Researcher: The starting design is a 63-residue helical minibinder, and its target is a putative phage repressor from Enterobacteriaceae, possibly just one domain of it.

Target: MVQAGAWKEVGYSEVDLSTAETYPCPVPCGEMTYILRVIGDSMIDEYRPGDMIFVDPEVPACHGDDVIALMHDTGETTFKRLIEDGTQRYLKALNPNWPEPYIKINGNCSIIGTVIFSGKPRRYKIKA

Starting design: MRSEDVLEWVPEQIVASLRGLTPEQLERMRALFTRLLREQENPPDEIYRRLDAAFDELIRRVQ

The two are predicted to dock like this:
Amino acid sequence: MVQAGAWKEVGYSEVDLSTAETYPCPVPCGEMTYILRVIGDSMIDEYRPGDMIFVDPEVPACHGDDVIALMHDTGETTFKRLIEDGTQRYLKALNPNWPEPYIKINGNCSIIGTVIFSGKPRRYKIKA
Amino acid sequence: MRSEDVLEWVPEQIVASLRGLTPEQLERMRALFTRLLREQENPPDEIYRRLDAAFDELIRRVQ
């Protein structure tokens, strides 16, 4: 039902484009929901490298939601928490060691999905 | 606007996660992302061109 891929929060990463895997969504989700694997550590310790996140582009993001945002100047995506404070919005890195963890939203990015579920696959199939 | 603390992600990774979709589903996703960009911050035309190129390539490959 939902397709899986890989992404990296720090520069380019290897992406296996030769095969696509599908996973059932464990929660009610829109048909355009997509799956990413967390590679970077900007959202540690709530999300760790290897975690899977289910992202629904049709769910409007609100304060406190975790989101995928497309940065306009680079075309790159980033994984952050949306913080709304009055009329000002921010993207926040959850890693307490992240330098300058807040990015003001001011025409520089667009939110392209809201995280609706996350988890880490526990068992590895050895015959695949 | 870029700084060292801003993580960079290649849009291809999101596009790769969409490879199992039919061409019709991919066109709907393109339209959805385009709408999201316009309704929020309306990025420069270059961003729309990159998005379209990625979806054109994806649709070509699944056909």
């Amino acid at each position: 039902m939902v397709q899986a891929g890989a992404w990296k929060e720090v520069g380019y990463s290897e992406v296996d484009l030769s095969t696509a895997e599908t996973y059932p969504c464990p929660v009610p989700c829109g048909e355009m929901t997509y799956i990413l694997r967390v590679i970077g550590d900007s959202m540690i310790d709530e999300y760790r490298p290897g975690d899977m996140i289910f992202v629904d582009p049709e769910v409007p993001a609100c304060h406190g939601d975790d989101v995928i945002a497309l940065m306009h100047d680079t075309g790159e995506t980033t994984f952050k928490r949306l913080i709304e404070d009055g009329t000002q919005r921010y993207l926040k890195a959850l890693n307490p060691n992240w330098p300058e963890p807040y990015i003001k939203i001011n025409g520089n990015c667009s939110i392209i999905g809201t995280v609706i579920f996350s988890g880490k696959p526990r068992r590895y199939k050895i015959k695949a | 606007m870029r700084s060292e603390d801003v993580l960079e992600w290649v849009p291809e990774q999101i596009v790769a996660s969409l490879r199992g979709l039919t061409p019709e589903q991919l066109e709907r996703m393109r339209a959805l992302f385009t709408r999201l960009l316009r309704e929020q911050e309306n990025p420069p035309d270059e961003i729309y061109r990159r998005l379209d190129a990625a979806f054109d390539e994806l649709i070509r490959r699944v056909q």

How does the binder sit?

Modeller: All the structures and binding outcomes here are computed predictions, and none is a measurement. In the binder's first helix, Pro11 lies against target Leu70, Gly75 and Glu76, and Ile14 against target Tyr34, Leu36 and Thr77. Its second helix covers target Met32, Tyr34, Pro57 and Ile112 with hydrophobic side chains. Binder Gln40 and Glu41 add hydrogen bonds to the target backbone, and the third helix reaches target His72.

Researcher: What does changing glutamine 25 to lysine do for target engagement?

Modeller: Engagement is predicted to strengthen, so this variant becomes the incumbent, the design that further substitutions build on. In the second helix, the glutamine only grazes target Met32, whereas lysine forms a salt bridge with target Glu31. Charge pairing plausibly helps, though the pose also shifts, bringing binder Trp9 onto target Ile112 and taking binder Ile14 off target Thr77.

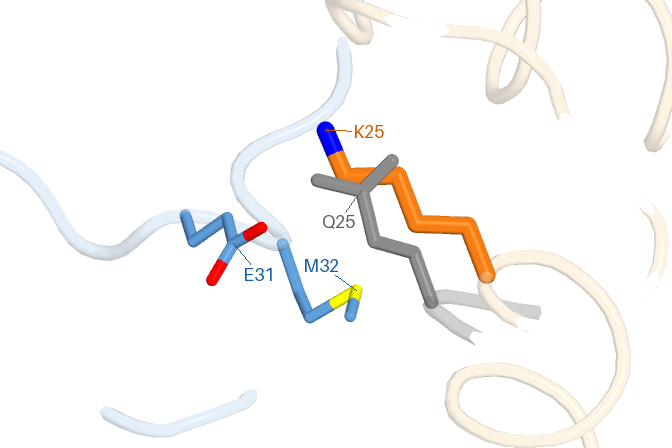
Binder glutamine 25 to lysine beside target Glu31 and Met32, with the old side chain gray, the new one orange and target residues blue. Only one of the repeated predictions is pictured each time, with dashes for its possible hydrogen bonds; the description keeps to bonds found in a majority of the models.

Researcher: Suppose we change proline 11 to leucine. Is that an upgrade?

Modeller: Yes, a predicted upgrade, and it is carried forward. In the incumbent's shifted pose, Pro11 has no steady target contact, and leucine makes none either. The binder moves again, setting its Val6, Trp9 and Val10 against target Glu76, Lys8 and Thr77 respectively, while its Phe33 leaves target Tyr34. Proline lacks a backbone amide hydrogen, so replacing it may let the first helix adopt a better shape.

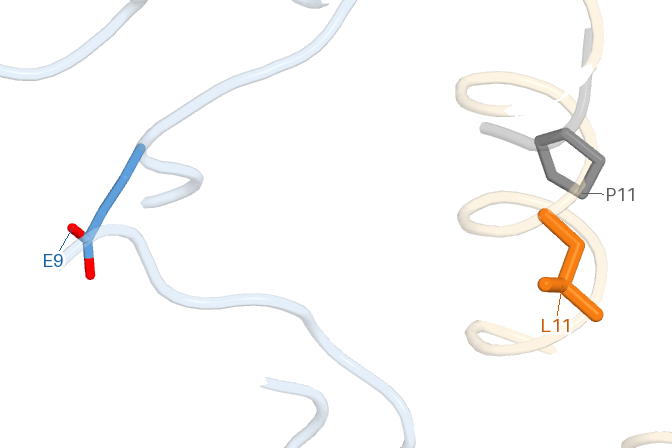
Binder proline 11 to leucine, shown with target Glu9.

Researcher: Which binds more tightly, the leucine 21 to methionine variant or the incumbent?

Modeller: The incumbent, by a wide predicted margin. From a binder loop, Leu21 rests against target Leu17, while methionine finds no lasting partner. Both are hydrophobic, so the branched, less flexible shape of leucine may be what suits this spot.

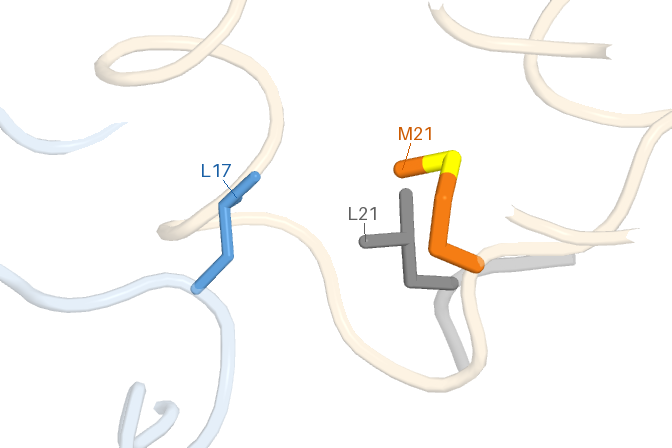
Binder leucine 21 to methionine, shown with target Leu17.

Researcher: Would you keep or drop leucine 7 to phenylalanine?

Modeller: Drop it, as predicted binding suffers badly. Either side chain reaches from the first helix to target Leu70 and Gly75, but with phenylalanine, binder Val6 loses target Glu76. The larger ring may prop that part of the helix away from the target strand.

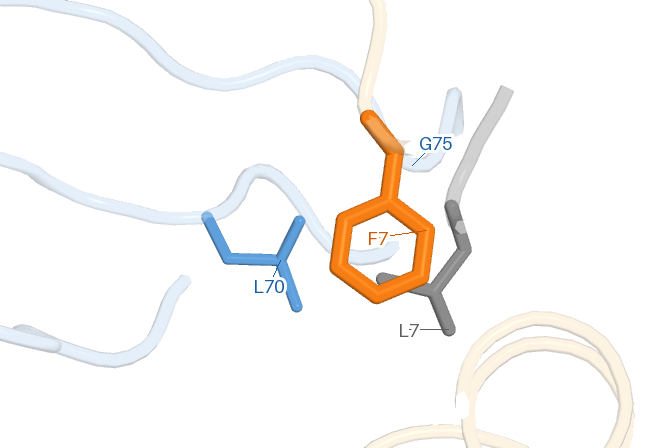
Binder leucine 7 to phenylalanine, with target Leu70 and Gly75.

Researcher: What do you expect from serine 17 to histidine?

Modeller: Much weaker engagement in the model. At the end of the first helix, Ser17 nestles against target Ile35 and hydrogen-bonds to its backbone. Histidine gives that up and touches target Leu17 instead. A close approach to a strand's backbone probably calls for a small side chain.

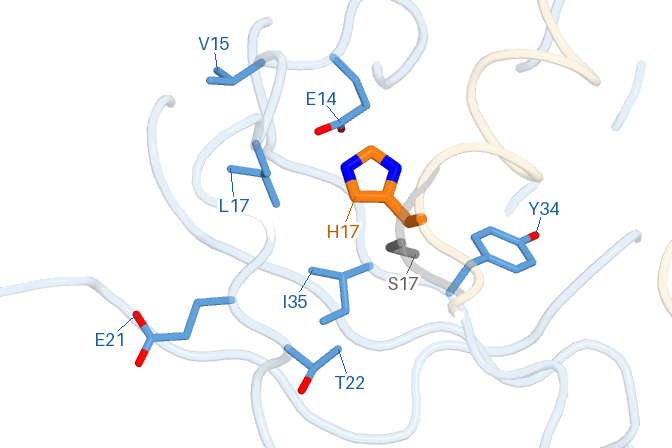
Binder serine 17 to histidine, with target residues including Leu17, Thr22, Tyr34 and Ile35.

Researcher: Would lysine 25 to isoleucine be an upgrade?

Modeller: No, a steep predicted downgrade. The incumbent's Lys25 leans on target Met32, while the isoleucine variant cannot be placed on the target reliably, leaving no new contacts to interpret. The earlier salt bridge isn't evident in the incumbent, but a long, positive side chain may still suit the neighbourhood of target Glu31 better than glutamine or isoleucine does.

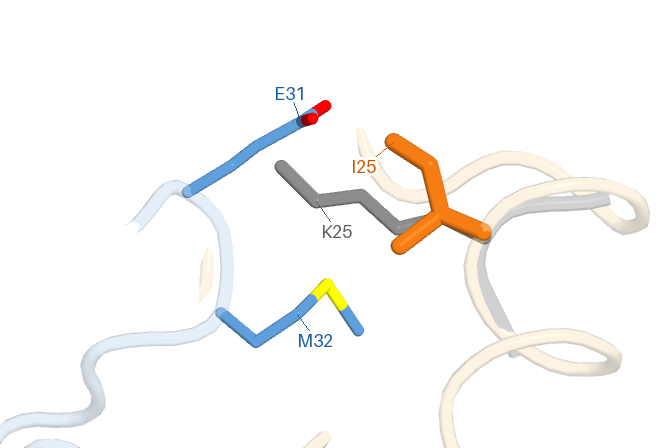
Binder lysine 25 to isoleucine, overlaid on the incumbent's pose, with target Glu31 and Met32.

Researcher: Compare leucine 36 to isoleucine with the incumbent. Which binds more tightly?

Modeller: Neither; they are predicted to be about equivalent, so the incumbent stays. Leu36, in the second helix, touches target Pro57 and Ile112, and isoleucine retains only Pro57. Binder Trp9 also leaves target Lys8. A similarly sized hydrophobic side chain seems sufficient here.

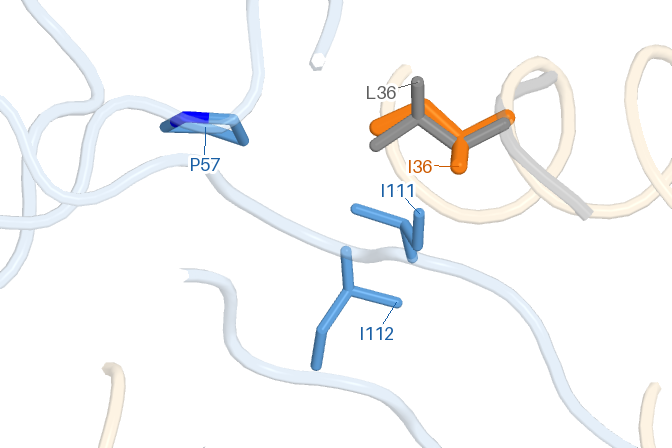
Binder leucine 36 to isoleucine, with target Pro57, Ile111 and Ile112.

Researcher: Is serine 17 to glutamate one to keep or drop?

Modeller: Drop it, since computed binding falls sharply. Serine holds the backbone of target Ile35, but with glutamate no trustworthy binding arrangement emerges. The charge may be unwelcome, although excess size is the simpler inference because it also covers histidine.

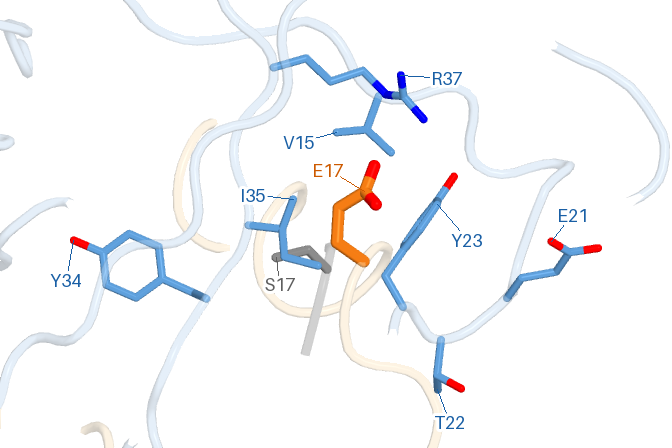
Binder serine 17 to glutamate, with target residues including Glu21, Thr22, Ile35 and Arg37.

Researcher: How does glutamine 13 to isoleucine affect engagement?

Modeller: It is predicted to weaken it greatly. In the first helix, Gln13 lies along target Gly11 and Tyr12 and hydrogen-bonds to the latter's backbone. Isoleucine's side chain cannot make that bond, and it meets target Tyr34 instead. The pose shifts, parting binder Val6 and Val10 from target Glu76 and Thr77, which suggests the glutamine helps position the helix.

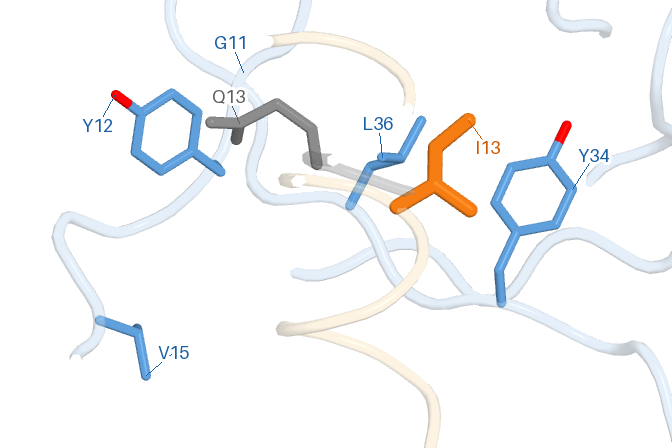
Binder glutamine 13 to isoleucine, with target residues including Gly11, Tyr12 and Tyr34.

Researcher: Suppose we change valine 6 to alanine. Is that an upgrade?

Modeller: Yes, modelled binding improves, and Ala6 joins Lys25 and Leu11 in the incumbent. Alanine touches target Glu76 just as valine does. Elsewhere, binder Ser17 gains a backbone hydrogen bond to target Thr22, and binder Phe33 and Leu37 settle against target Tyr34 and Leu70 respectively. Alanine is smaller and favors helices more than valine, and either property could help the binder seat itself.

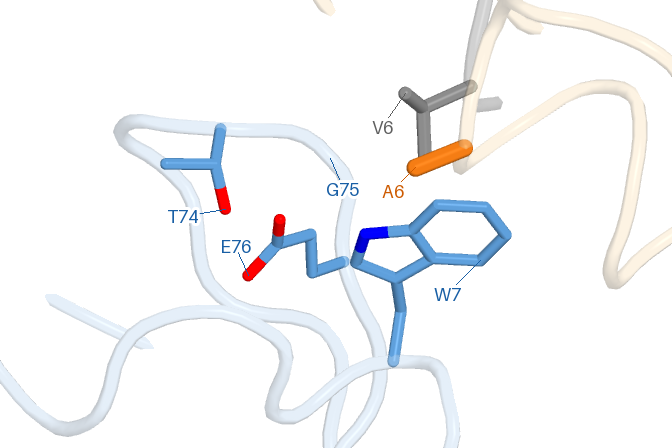
Binder valine 6 to alanine, with target Trp7, Thr74, Gly75 and Glu76.

Researcher: With that alanine in place, which binds more tightly, leucine 7 to phenylalanine or the incumbent?

Modeller: The incumbent is far ahead in the prediction. Phenylalanine again retains leucine's contacts with target Leu70 and Gly75, but binder Ala6 loses target Glu76, binder Leu37 loses target Leu70, and binder Arg50 loses its hydrogen bond to the backbone of target Thr74. The ring appears too bulky even beside a smaller neighbour.

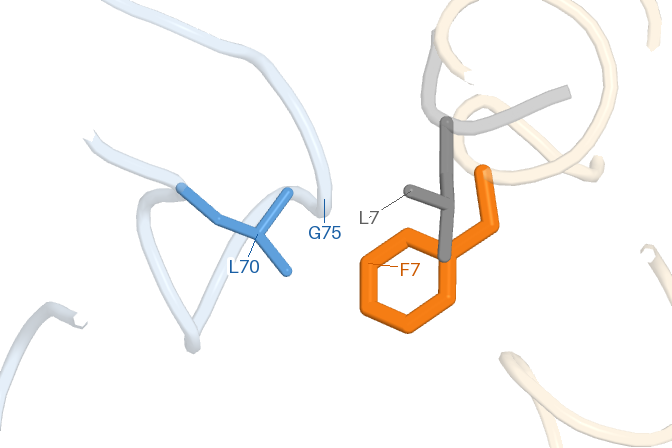
Binder leucine 7 to phenylalanine in the Ala6 design, with target Leu70 and Gly75.

Researcher: Would you keep or drop tryptophan 9 to glycine?

Modeller: Either way, expected binding hardly shifts, so the incumbent keeps its tryptophan. That first-helix ring rests against target Trp7, whereas glycine merely brushes target Tyr12. Binder Glu41 gains a backbone hydrogen bond to target His72, while other contacts go, including the bond from binder Ser17 to target Thr22. The changes may offset each other, or the ring may contribute little despite its size.

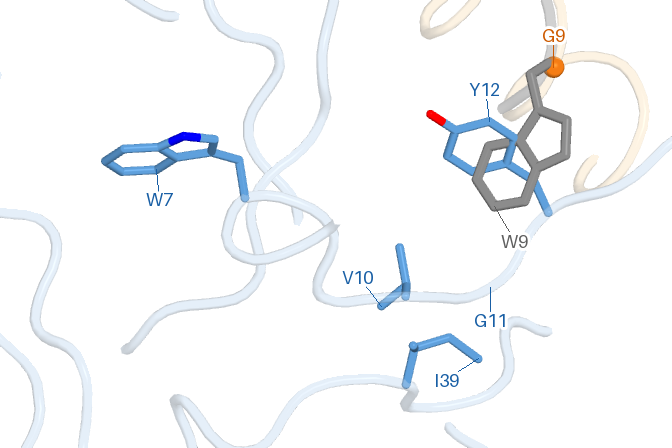
Binder tryptophan 9 to glycine, with target residues including Trp7 and Tyr12.

Researcher: What is the consequence of valine 10 to aspartate?

Modeller: Far weaker predicted engagement. Val10 sits against target Thr77, but aspartate only skims target Gly75, Glu76 and Thr77. The binder shifts, and its Ala6 and Leu7 lose their partners as its Glu8 and Trp9 find new ones. A carboxylate is costly to bury and may be repelled by target Glu76, which could displace the first helix.

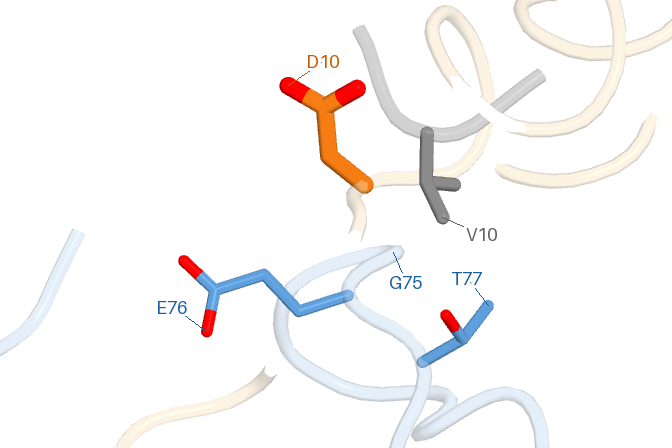
Binder valine 10 to aspartate, with the earlier binder overlaid on the variant's pose beside target Gly75, Glu76 and Thr77.

Researcher: Would leucine 18 to phenylalanine be an upgrade?

Modeller: No, a large downgrade in the model. This loop leucine lies against target Tyr34, while phenylalanine goes to target Met32 and Thr33. Binder Ser17 also loses its bond to target Thr22, but the glycine variant tolerates that loss, so a poor fit against target Tyr34 is the likelier cause.

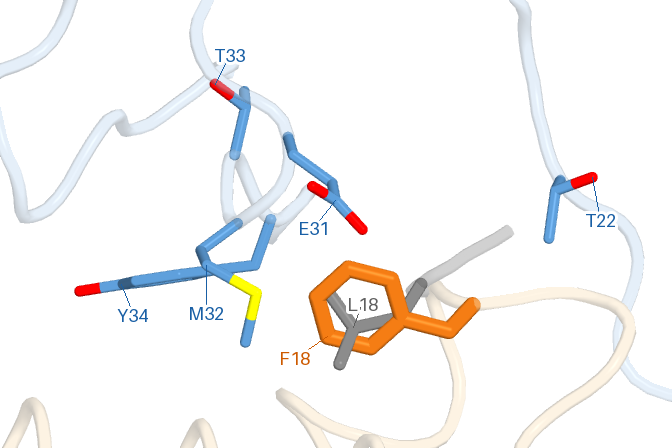
Binder leucine 18 to phenylalanine, with target residues including Thr22, Met32, Thr33 and Tyr34.

Researcher: Between glutamine 40 to isoleucine and the incumbent, which binds more tightly?

Modeller: The incumbent, and the computed gap is large. Late in the second helix, Gln40 fits against target Ser110 and Ile111 and hydrogen-bonds to the latter's backbone. Isoleucine manages only a glancing contact with target Arg89, and binder Phe33 comes away from target Tyr34 and Ile112. The amide probably anchors this helix to the target strand in a way a hydrocarbon cannot.

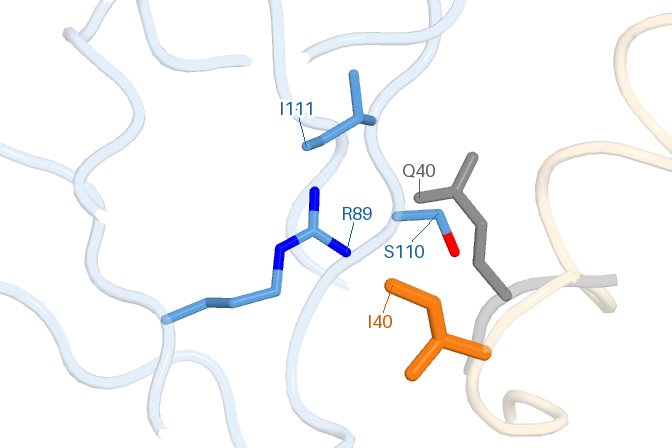
Binder glutamine 40 to isoleucine, with target Arg89, Ser110 and Ile111.

Researcher: Would you keep or drop methionine 29 to lysine?

Modeller: Drop it; binding is predicted to suffer heavily. Met29, in the second helix, lies against target Met32, and the lysine variant has no dependable pose from which to read contacts. One plausible reason is that it puts a charge into a hydrophobic contact.

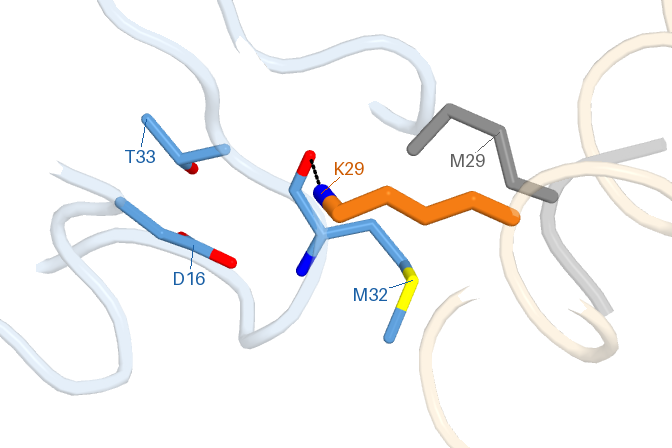
Binder methionine 29 to lysine, with target Asp16, Met32 and Thr33.

Researcher: Which design comes out best overall?

Modeller: The one combining glutamine 25 to lysine, proline 11 to leucine and valine 6 to alanine. It is predicted to bind far better than the start, and its interface is modelled with confidence.

Final design: MRSEDALEWVLEQIVASLRGLTPEKLERMRALFTRLLREQENPPDEIYRRLDAAFDELIRRVQ

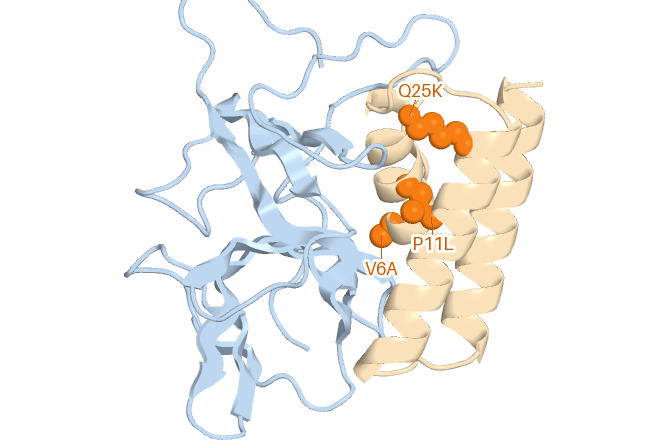
The whole final complex, with the target pale blue, the binder pale orange and side chains that differ from the start as orange spheres.

Researcher: So what does this target want from a binder?

Modeller: The predictions favor well-fitted hydrophobic side chains: binder Leu7 at target Leu70, Val10 at target Thr77, Leu18 at target Tyr34, Leu21 at target Leu17 and Met29 at target Met32. They also favor polar groups that bond to the target's backbone, namely glutamines at binder positions 13 and 40 and a small serine at 17. Binder Leu32, Phe33 and Glu41 sit in the interface too, though no variant tests them.

Elsewhere on the binder, they prefer alanine to valine at 6, leucine to proline at 11, and lysine at 25, while tolerating glycine at 9 and isoleucine at 36. They argue against phenylalanine at 7 or 18, methionine at 21, larger residues at 17, isoleucine at 13, 25 or 40, and charges such as aspartate at 10 or lysine at 29.